Substitutions in a minibinder against an S1 motif domain-containing protein

Target, an S1 motif domain-containing protein from Actinomycetes: MAEPNQLDVARRRFPVGDHVTGQVIRIPRPGAIGLLVDLGQEPEGFVDVLALPHDPVDWPSLGTVMRFEVLQHRPGQVGLLPLDASFRSGTYLPTSLSHDEWLSIKMRFPVGSAITGTVTHVFTSNREYVVRFEDCSSALEWSRGAPTVGATGRYTIARHLDHTRRVMLTPADSTPH

Starting binder: MSEEEFLYEKFIEESIDDLAKNYPEVFHSFYEEFSKMSISELKEKKEKVKNGNPQIDLIEKLVILYFLMKKKKEQ

This is the structural model for those sequences.
């Protein structure tokens, strides 16, 4: 019954972890907010200031065409990370793992393996939640039924995103708590 | 308020959700502390942000700006 909304459109057109090409079309306040990116179709992309270099002289210039990895979605917006590390903050925690740290995570958590995780945060507006497992965290999307903070559950390691050194999870039993 | 101010406030609110997602320990520490401050206390804190880490400084500034925005709307 619910009509497709802007969040569902964003998720379908630009799945998390995909690589996309886009053009920087707006920088609302250099050093603050971030970049707006034209992806060739709606919704537009956004790179948060937290993921960009600390000095705005090192940001991509207006009009730059470059590649991104899809990070997350909001209604009417696709969250992006630059694939070129020179356009990322070196201290942005989700992508700041060293090569050896990333290899260790991949060996500890092979694709297809199962883990037990705990929901630490729930974000209703973009239907995301964060699961902590051991010393790692990963964000997941939900469509129906908000997860409960504190709930433990089983998850499968779905992907290793090598360019941004992120782990993707899926619920093992389709009903996470 | 102007259209530009409305758009700026929207981006600040969205950044807060991203901070909670990506920097939960640092974010919650700042969030709890600054939620209790007055506008004048927040303005003073903003001028004194210095953690020895530019990323942490940015996070602190964003949380301060968020509460400044929220508390000014309450006036």
């Amino acid at each position: 019954m619910a009509e497709p909304n802007q969040l569902d459109v964003a998720r379908r057109r630009f799945p998390v972890g995909d690589h996309v090409t886009g053009q920087v079309i707006r920088i609302p306040r250099p050093g603050a907010i971030g970049l707006l990116v034209d992806l060739g179709q709606e919704p537009e992309g956004f790179v948060d200031v937290l993921a960009l270099p600390h000095d705005p002289v090192d940001w991509p210039s207006l009009g730059t065409v470059m590649r991104f990895e899809v990070l997350q979605h909001r209604p009417g917006q696709v969250g992006l990370l630059p694939l070129d590390a020179s356009f990322r903050s070196g201290t942005y925690l989700p992508t700041s793992l060293s090569h050896d740290e990333w290899l260790s995570i991949k060996m500890r958590f092979p694709v297809g393996s199962a883990i037990t995780g705990t929901v630490t945060h729930v974000f209703t507006s973009n239907r995301e939640y964060v699961v902590r497992f051991e010393d790692c965290s990963s964000a997941l999307e939900w469509s129906r039924g908000a997860p409960t903070v504190g709930a433990t559950g089983r998850y499968t390691i779905a992907r290793h995103l090598d360019h941004t050194r992120r782990v993707m999870l899926t619920p093992a039993d389709s009903t996470p708590h | 308020m102007s259209e530009e101010e409305f758009l700026y406030e929207k981006f600040i609110e969205e950044s807060i959700d991203d901070l909670a997602k990506n920097y939960p320990e640092v974010f919650h520490s700042f969030y709890e502390e600054f939620s209790k401050m007055s506008i004048s206390e927040l303005k003073e804190k903003k001028e004194k942000v210095k953690n020895g880490n530019p990323q942490i400084d940015l996070i602190e500034k964003l949380v301060i700006l968020y509460f400044l925005m929220k508390k000014k709307k309450e006036q």

All structures and binding outcomes here were computed predictions, not measurements.

1. The first candidate combined H28S, P54S and Q55L. Binder H28 had no stable contact, while in helix 4, P54 rested against target H54, and Q55 hydrogen-bonded to target S89 and touched target T91. Predicted binding was essentially unchanged, so the starting design remained the baseline. Neither serine engaged the target, but L55 met target Y92. New contacts elsewhere, including a salt bridge from binder E3 to target R26, may have offset the losses.

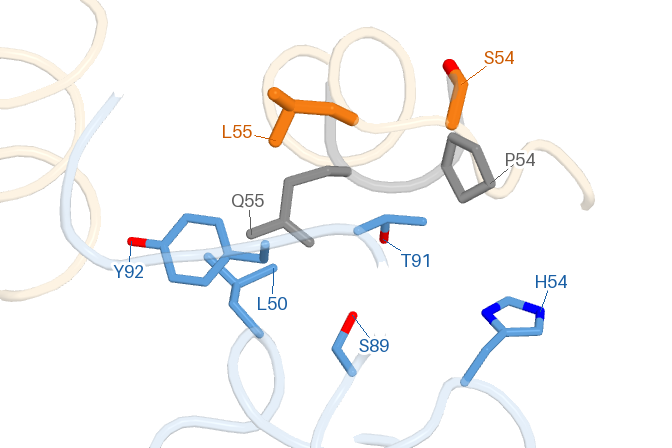
Q55L and P54S near target H54, S89, T91 and Y92, with old side chains gray, new ones orange and target residues blue. The close-ups each come from a single predicted structure, whose polar contacts are dashed; the description keeps to bonds found in a majority of the models.

2. D17R and N22I altered helix 1, where D17 formed a salt bridge with target R74, and N22 hydrogen-bonded to target Y92 and touched target P94. The candidate was predicted to underperform the baseline and was dropped. It could not be placed reliably on the target. Arginine facing arginine, or the loss of the binder's amide, might have been responsible.

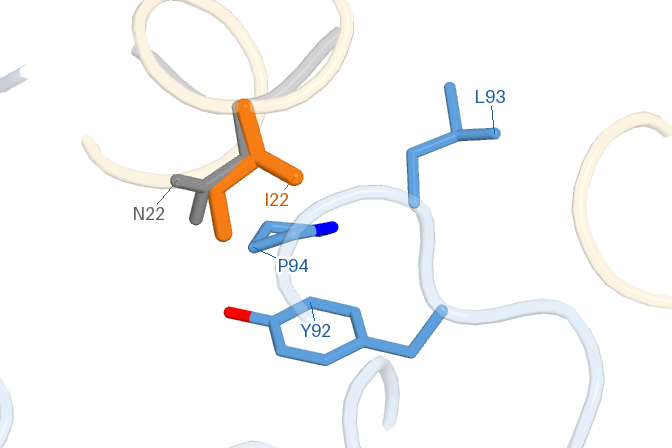
N22I, overlaid on the baseline pose, near target Y92, L93 and P94.

3. N22D, N53K and Q55R put charges at the binder's contacts with target Y92 and P94 (N22) and target S89 and T91 (Q55), and at an unengaged loop position (N53). The variant was predicted to be affinity-lowering and was set aside. Its binding geometry was uncertain, so contacts could not explain the result.

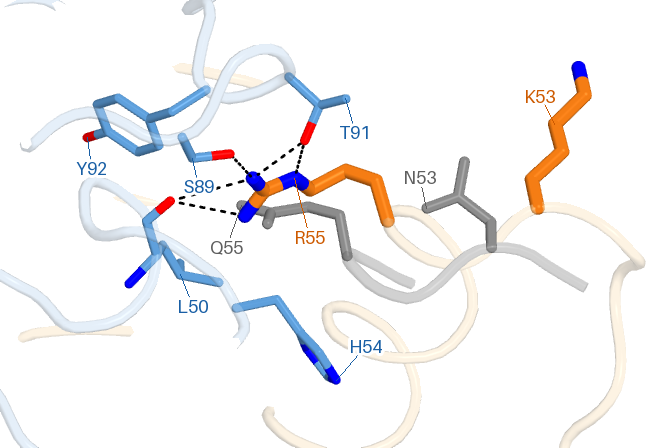
Q55R and N53K with target H54, S89, T91 and Y92.

4. D17E lengthened the acidic side chain paired with R74, on a target strand. It helped predicted binding and entered the baseline. E17 kept the same salt bridge, so the extra methylene may simply have let it reach this part of the target more comfortably.

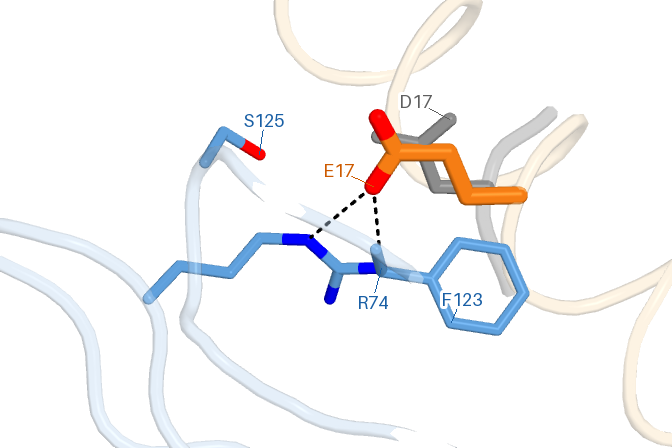
D17E beside target R74, F123 and S125.

5. E14N, A20M and N53D came next. Binder E14 lay against target R74, with a backbone hydrogen bond to it, and also bonded to target Q77. Binder A20 grazed target H121, and binder N53 had no lasting partner. The candidate outperformed the baseline in the prediction, and all three substitutions were kept. The binder shifted: N14 retained target R74 but lost target Q77, M20 settled against target F123, and D53 stayed free. Methionine covering an aromatic ring was a plausible gain, though its effect was not isolated.

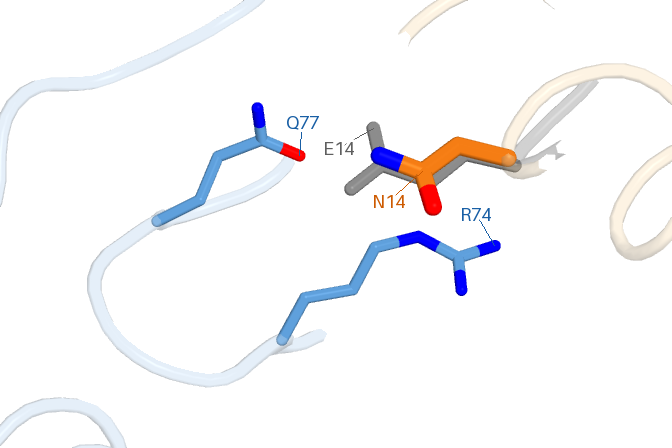
E14N beside target R74 and Q77.

6. E4S and M20A replaced an unengaged glutamate and the methionine lying on target F123. The pair was computed to lower affinity and was discarded. S4 only brushed target R26, and A20 held no contact. This fitted a role for a large nonpolar side chain at position 20, although E4S could have contributed.

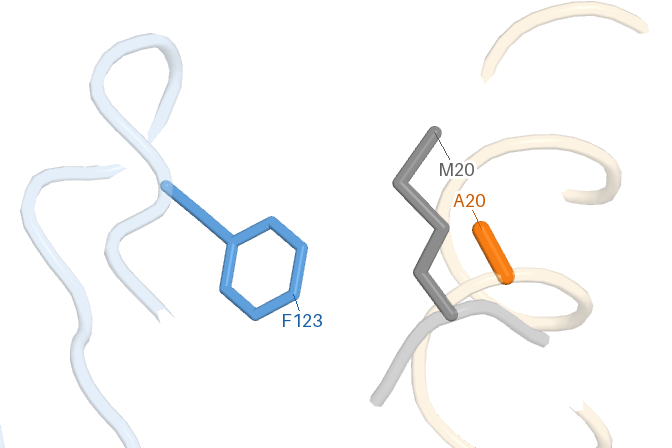
M20A beside target F123.

7. K21E reversed the charge of a lysine that hydrogen-bonded to target Q72, lay across target F123 and V130, and formed a salt bridge with target E128. It hurt predicted binding severely and was rejected. E21 still touched target F123 but sat close to the negative charge of target E128, and binder Y23 and Q55 lost contacts too. Turning attraction into repulsion was the likely cause.

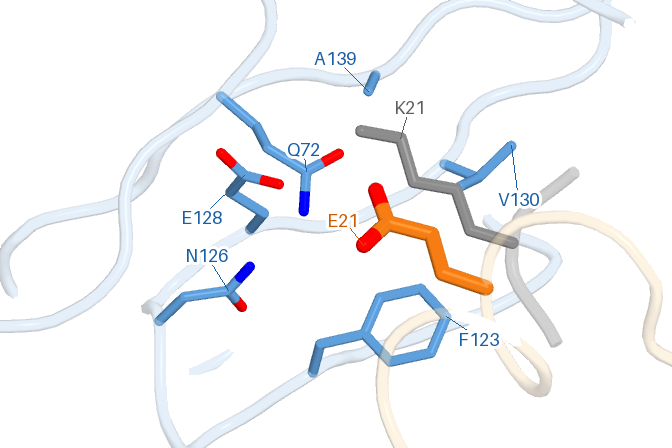
K21E among target Q72, F123, E128 and V130.

8. Y8F and E17Q were assessed together. Y8 leaned on target R29 and I33 and hydrogen-bonded to the arginine, while E17 paired with target R74 and bonded to target S125. The candidate was predicted to perform like the baseline, which stayed. F8 kept the ring contacts without the hydrogen bond, and Q17 only skimmed target R74, F123, S125 and N126. Unless the effects cancelled, the hydroxyl at position 8 seemed dispensable, and length at position 17 perhaps mattered more than charge.

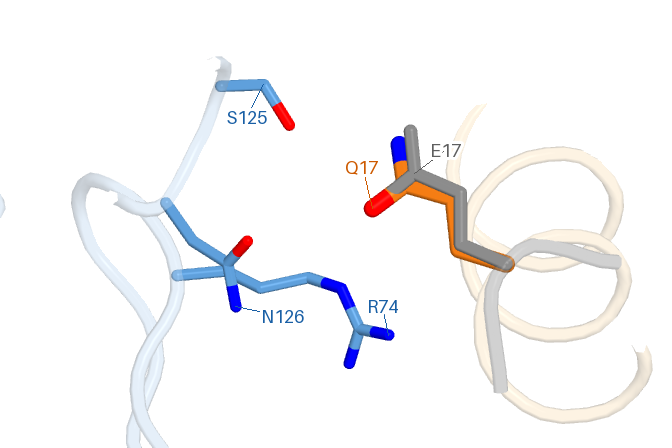
E17Q beside target R74, S125 and N126.

9. Y8F was then joined by Y23M and L58M. Y8 touched target R29 and I33, and L58 touched target V49 and L50. Y23, in a binder loop, nestled against target Y92 and L93 and hydrogen-bonded to the backbone of target T91 and L93. The variant was predicted to be affinity-lowering and was not kept. All three replacements preserved their packing partners, but the tyrosines' hydrogen bonds vanished, and binder Q55 left target H54. Since Y8F had appeared tolerable, suspicion fell on the lost backbone bonds, without excluding L58M.

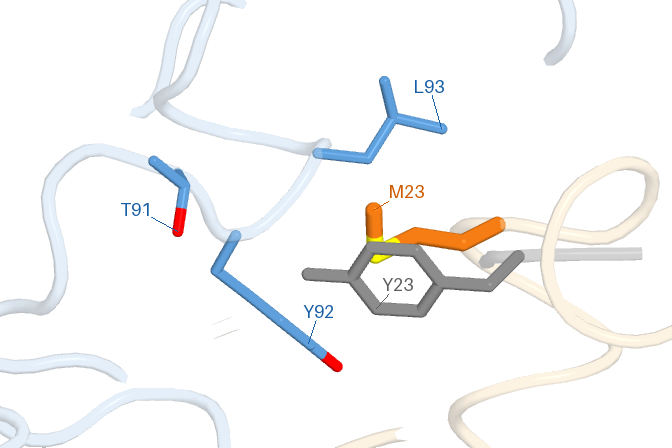
Y23M against target T91, Y92 and L93.

10. K21E and N22E made neighbouring positions acidic. K21 had engaged target Q72, F123, E128 and V130, and N22 had engaged target Y92 and P94. The pair hurt modelled binding greatly and was dropped. No dependable pose emerged, but repulsion from target E128 probably contributed, as K21E alone had been very costly.

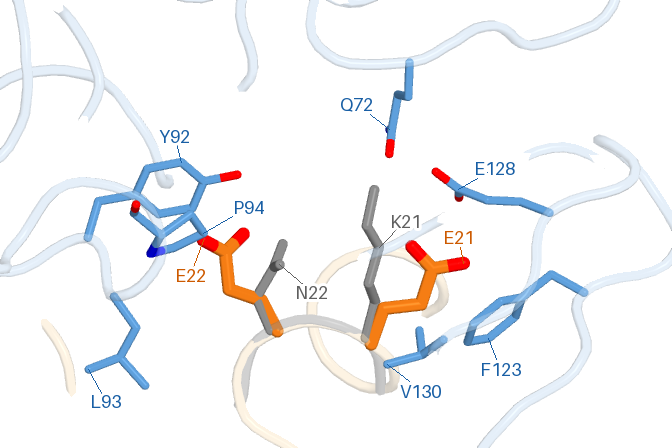
K21E and N22E, overlaid on the baseline pose, near target Q72, Y92, P94 and E128.

11. L62I and L65Q changed helix 4, where L62 touched target L50 and L65 had no persistent contact. The candidate was predicted to outperform the baseline by a wide margin and replaced it. I62 still met target L50, and Q65 remained unengaged. Elsewhere, binder E3, L7 and F11 gained contacts with target R26, P28 and V49, respectively, while binder S15, L19 and Q55 lost theirs with target D48, L50 and S89. The substitutions may have reseated the helices, but local contacts did not explain the gain, and neither could be credited alone.

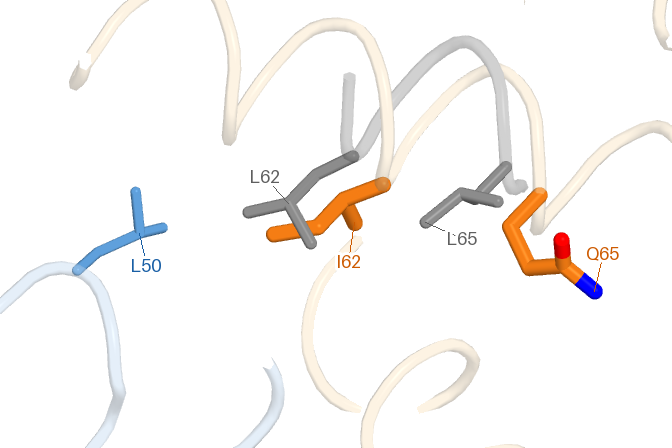
L62I and L65Q with target L50.

12. E5F exchanged a glutamate salt-bridged to target R29 for an aromatic residue. The variant was computed to lower affinity and was set aside. F5 found no stable partner, so a charge pair had apparently been given up with no packing in return.

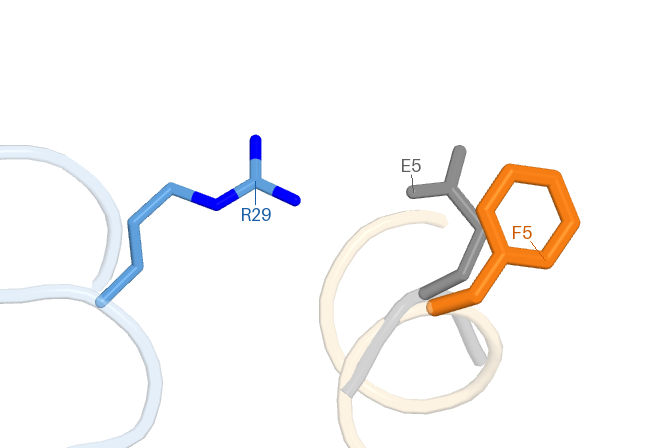
E5F beside target R29.

13. N22D was tried alone, in a baseline where N22 touched only target P94. It made no appreciable difference to predicted binding and was not carried forward. D22 kept that contact, probably because it resembles asparagine in shape, while binder Q55 regained its bond to target S89 and stopped packing against target L50. This hinted that the other substitutions had burdened candidate 3, though the baseline had since changed.

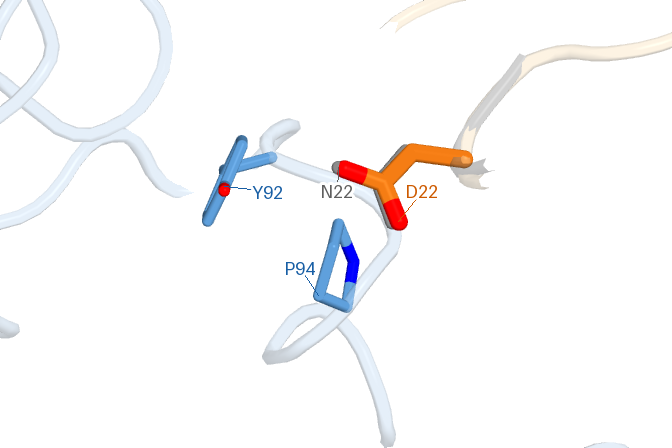
N22D beside target Y92 and P94.

14. Q55W replaced a glutamine that now fitted against target L50, H54 and T91, hydrogen-bonding to the histidine and to the backbone of the other two. The candidate underperformed the baseline in the prediction and was rejected. W55 touched target L50 and T91 without those bonds, and binder Y23 lost its bond to target T91. The bulky ring likely disrupted a polar network that had not been present when leucine was tolerated here.

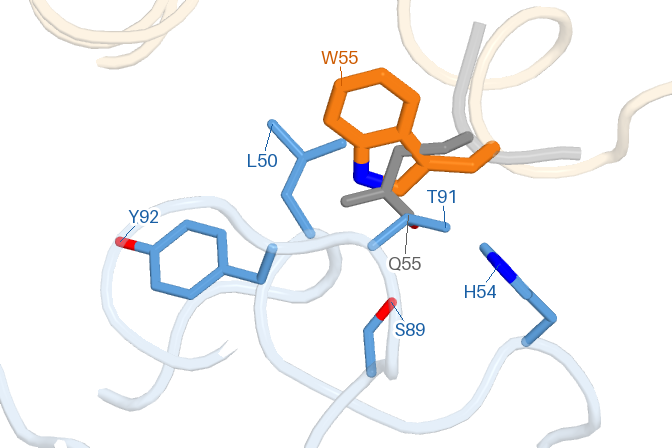
Q55W among target L50, H54 and T91.

15. N22E, P24K and Q55M were combined. N22 touched target P94, P24 had no steady partner, and Q55 bonded to target L50, H54 and T91. The variant was predicted to be strongly affinity-lowering and was discarded. Its placement was unresolved. Methionine could not have reproduced glutamine's hydrogen bonds, but either new charge might also have interfered.

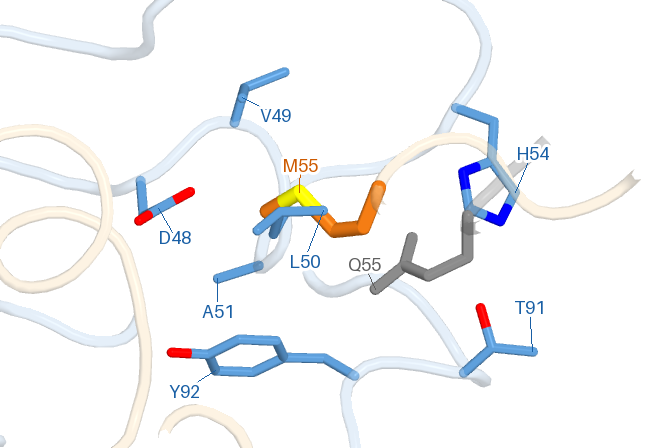
Q55M, overlaid on the baseline pose, near target L50, H54 and T91.

The best design was candidate 11, carrying E14N, D17E, A20M, N53D, L62I and L65Q. It had a confidently modelled interface and was predicted to bind far better than the start.

Final binder: MSEEEFLYEKFIENSIEDLMKNYPEVFHSFYEEFSKMSISELKEKKEKVKNGDPQIDLIEKIVIQYFLMKKKKEQ

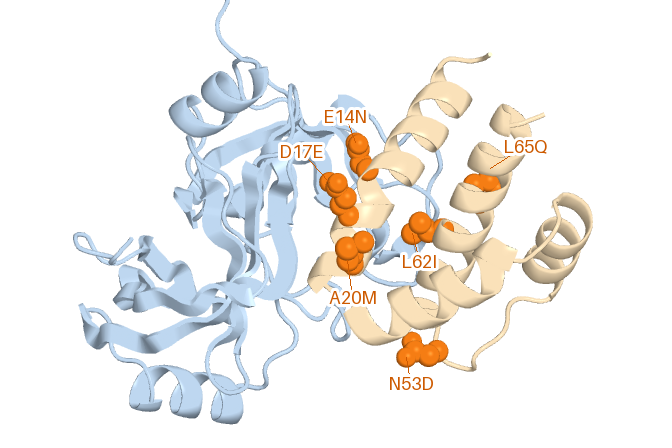
The final complex, with the target pale blue, the binder pale orange and side chains that differ from the start as orange spheres.

Overall, the predictions favored a helix 1 that matched the target's charges. The clearest cases were lysine at binder position 21, facing target E128, and glutamate at 5, facing target R29. Near target R74, position 17 did better with glutamate than aspartate, and glutamine appeared tolerable. Nonpolar contacts came from an aromatic ring at 8 on target R29 and I33, and methionine at 20 on target H121 and F123. Binder F11, on target I33, F46 and V49, and binder D18, paired with target R74, were never varied.

Beyond that helix, the predictions favored tyrosine at 23 and glutamine at 55, both bonding to the target backbone, and aliphatic residues at 58 and 62 over target L50, with isoleucine at 62 accompanied by glutamine at 65. They argued against an acid at 21 and bulky aromatics at 5 or 55. Alanine at 20, methionine at 23, arginine at 17 and glutamate at 22 also looked best avoided, though that evidence came only from combined substitutions.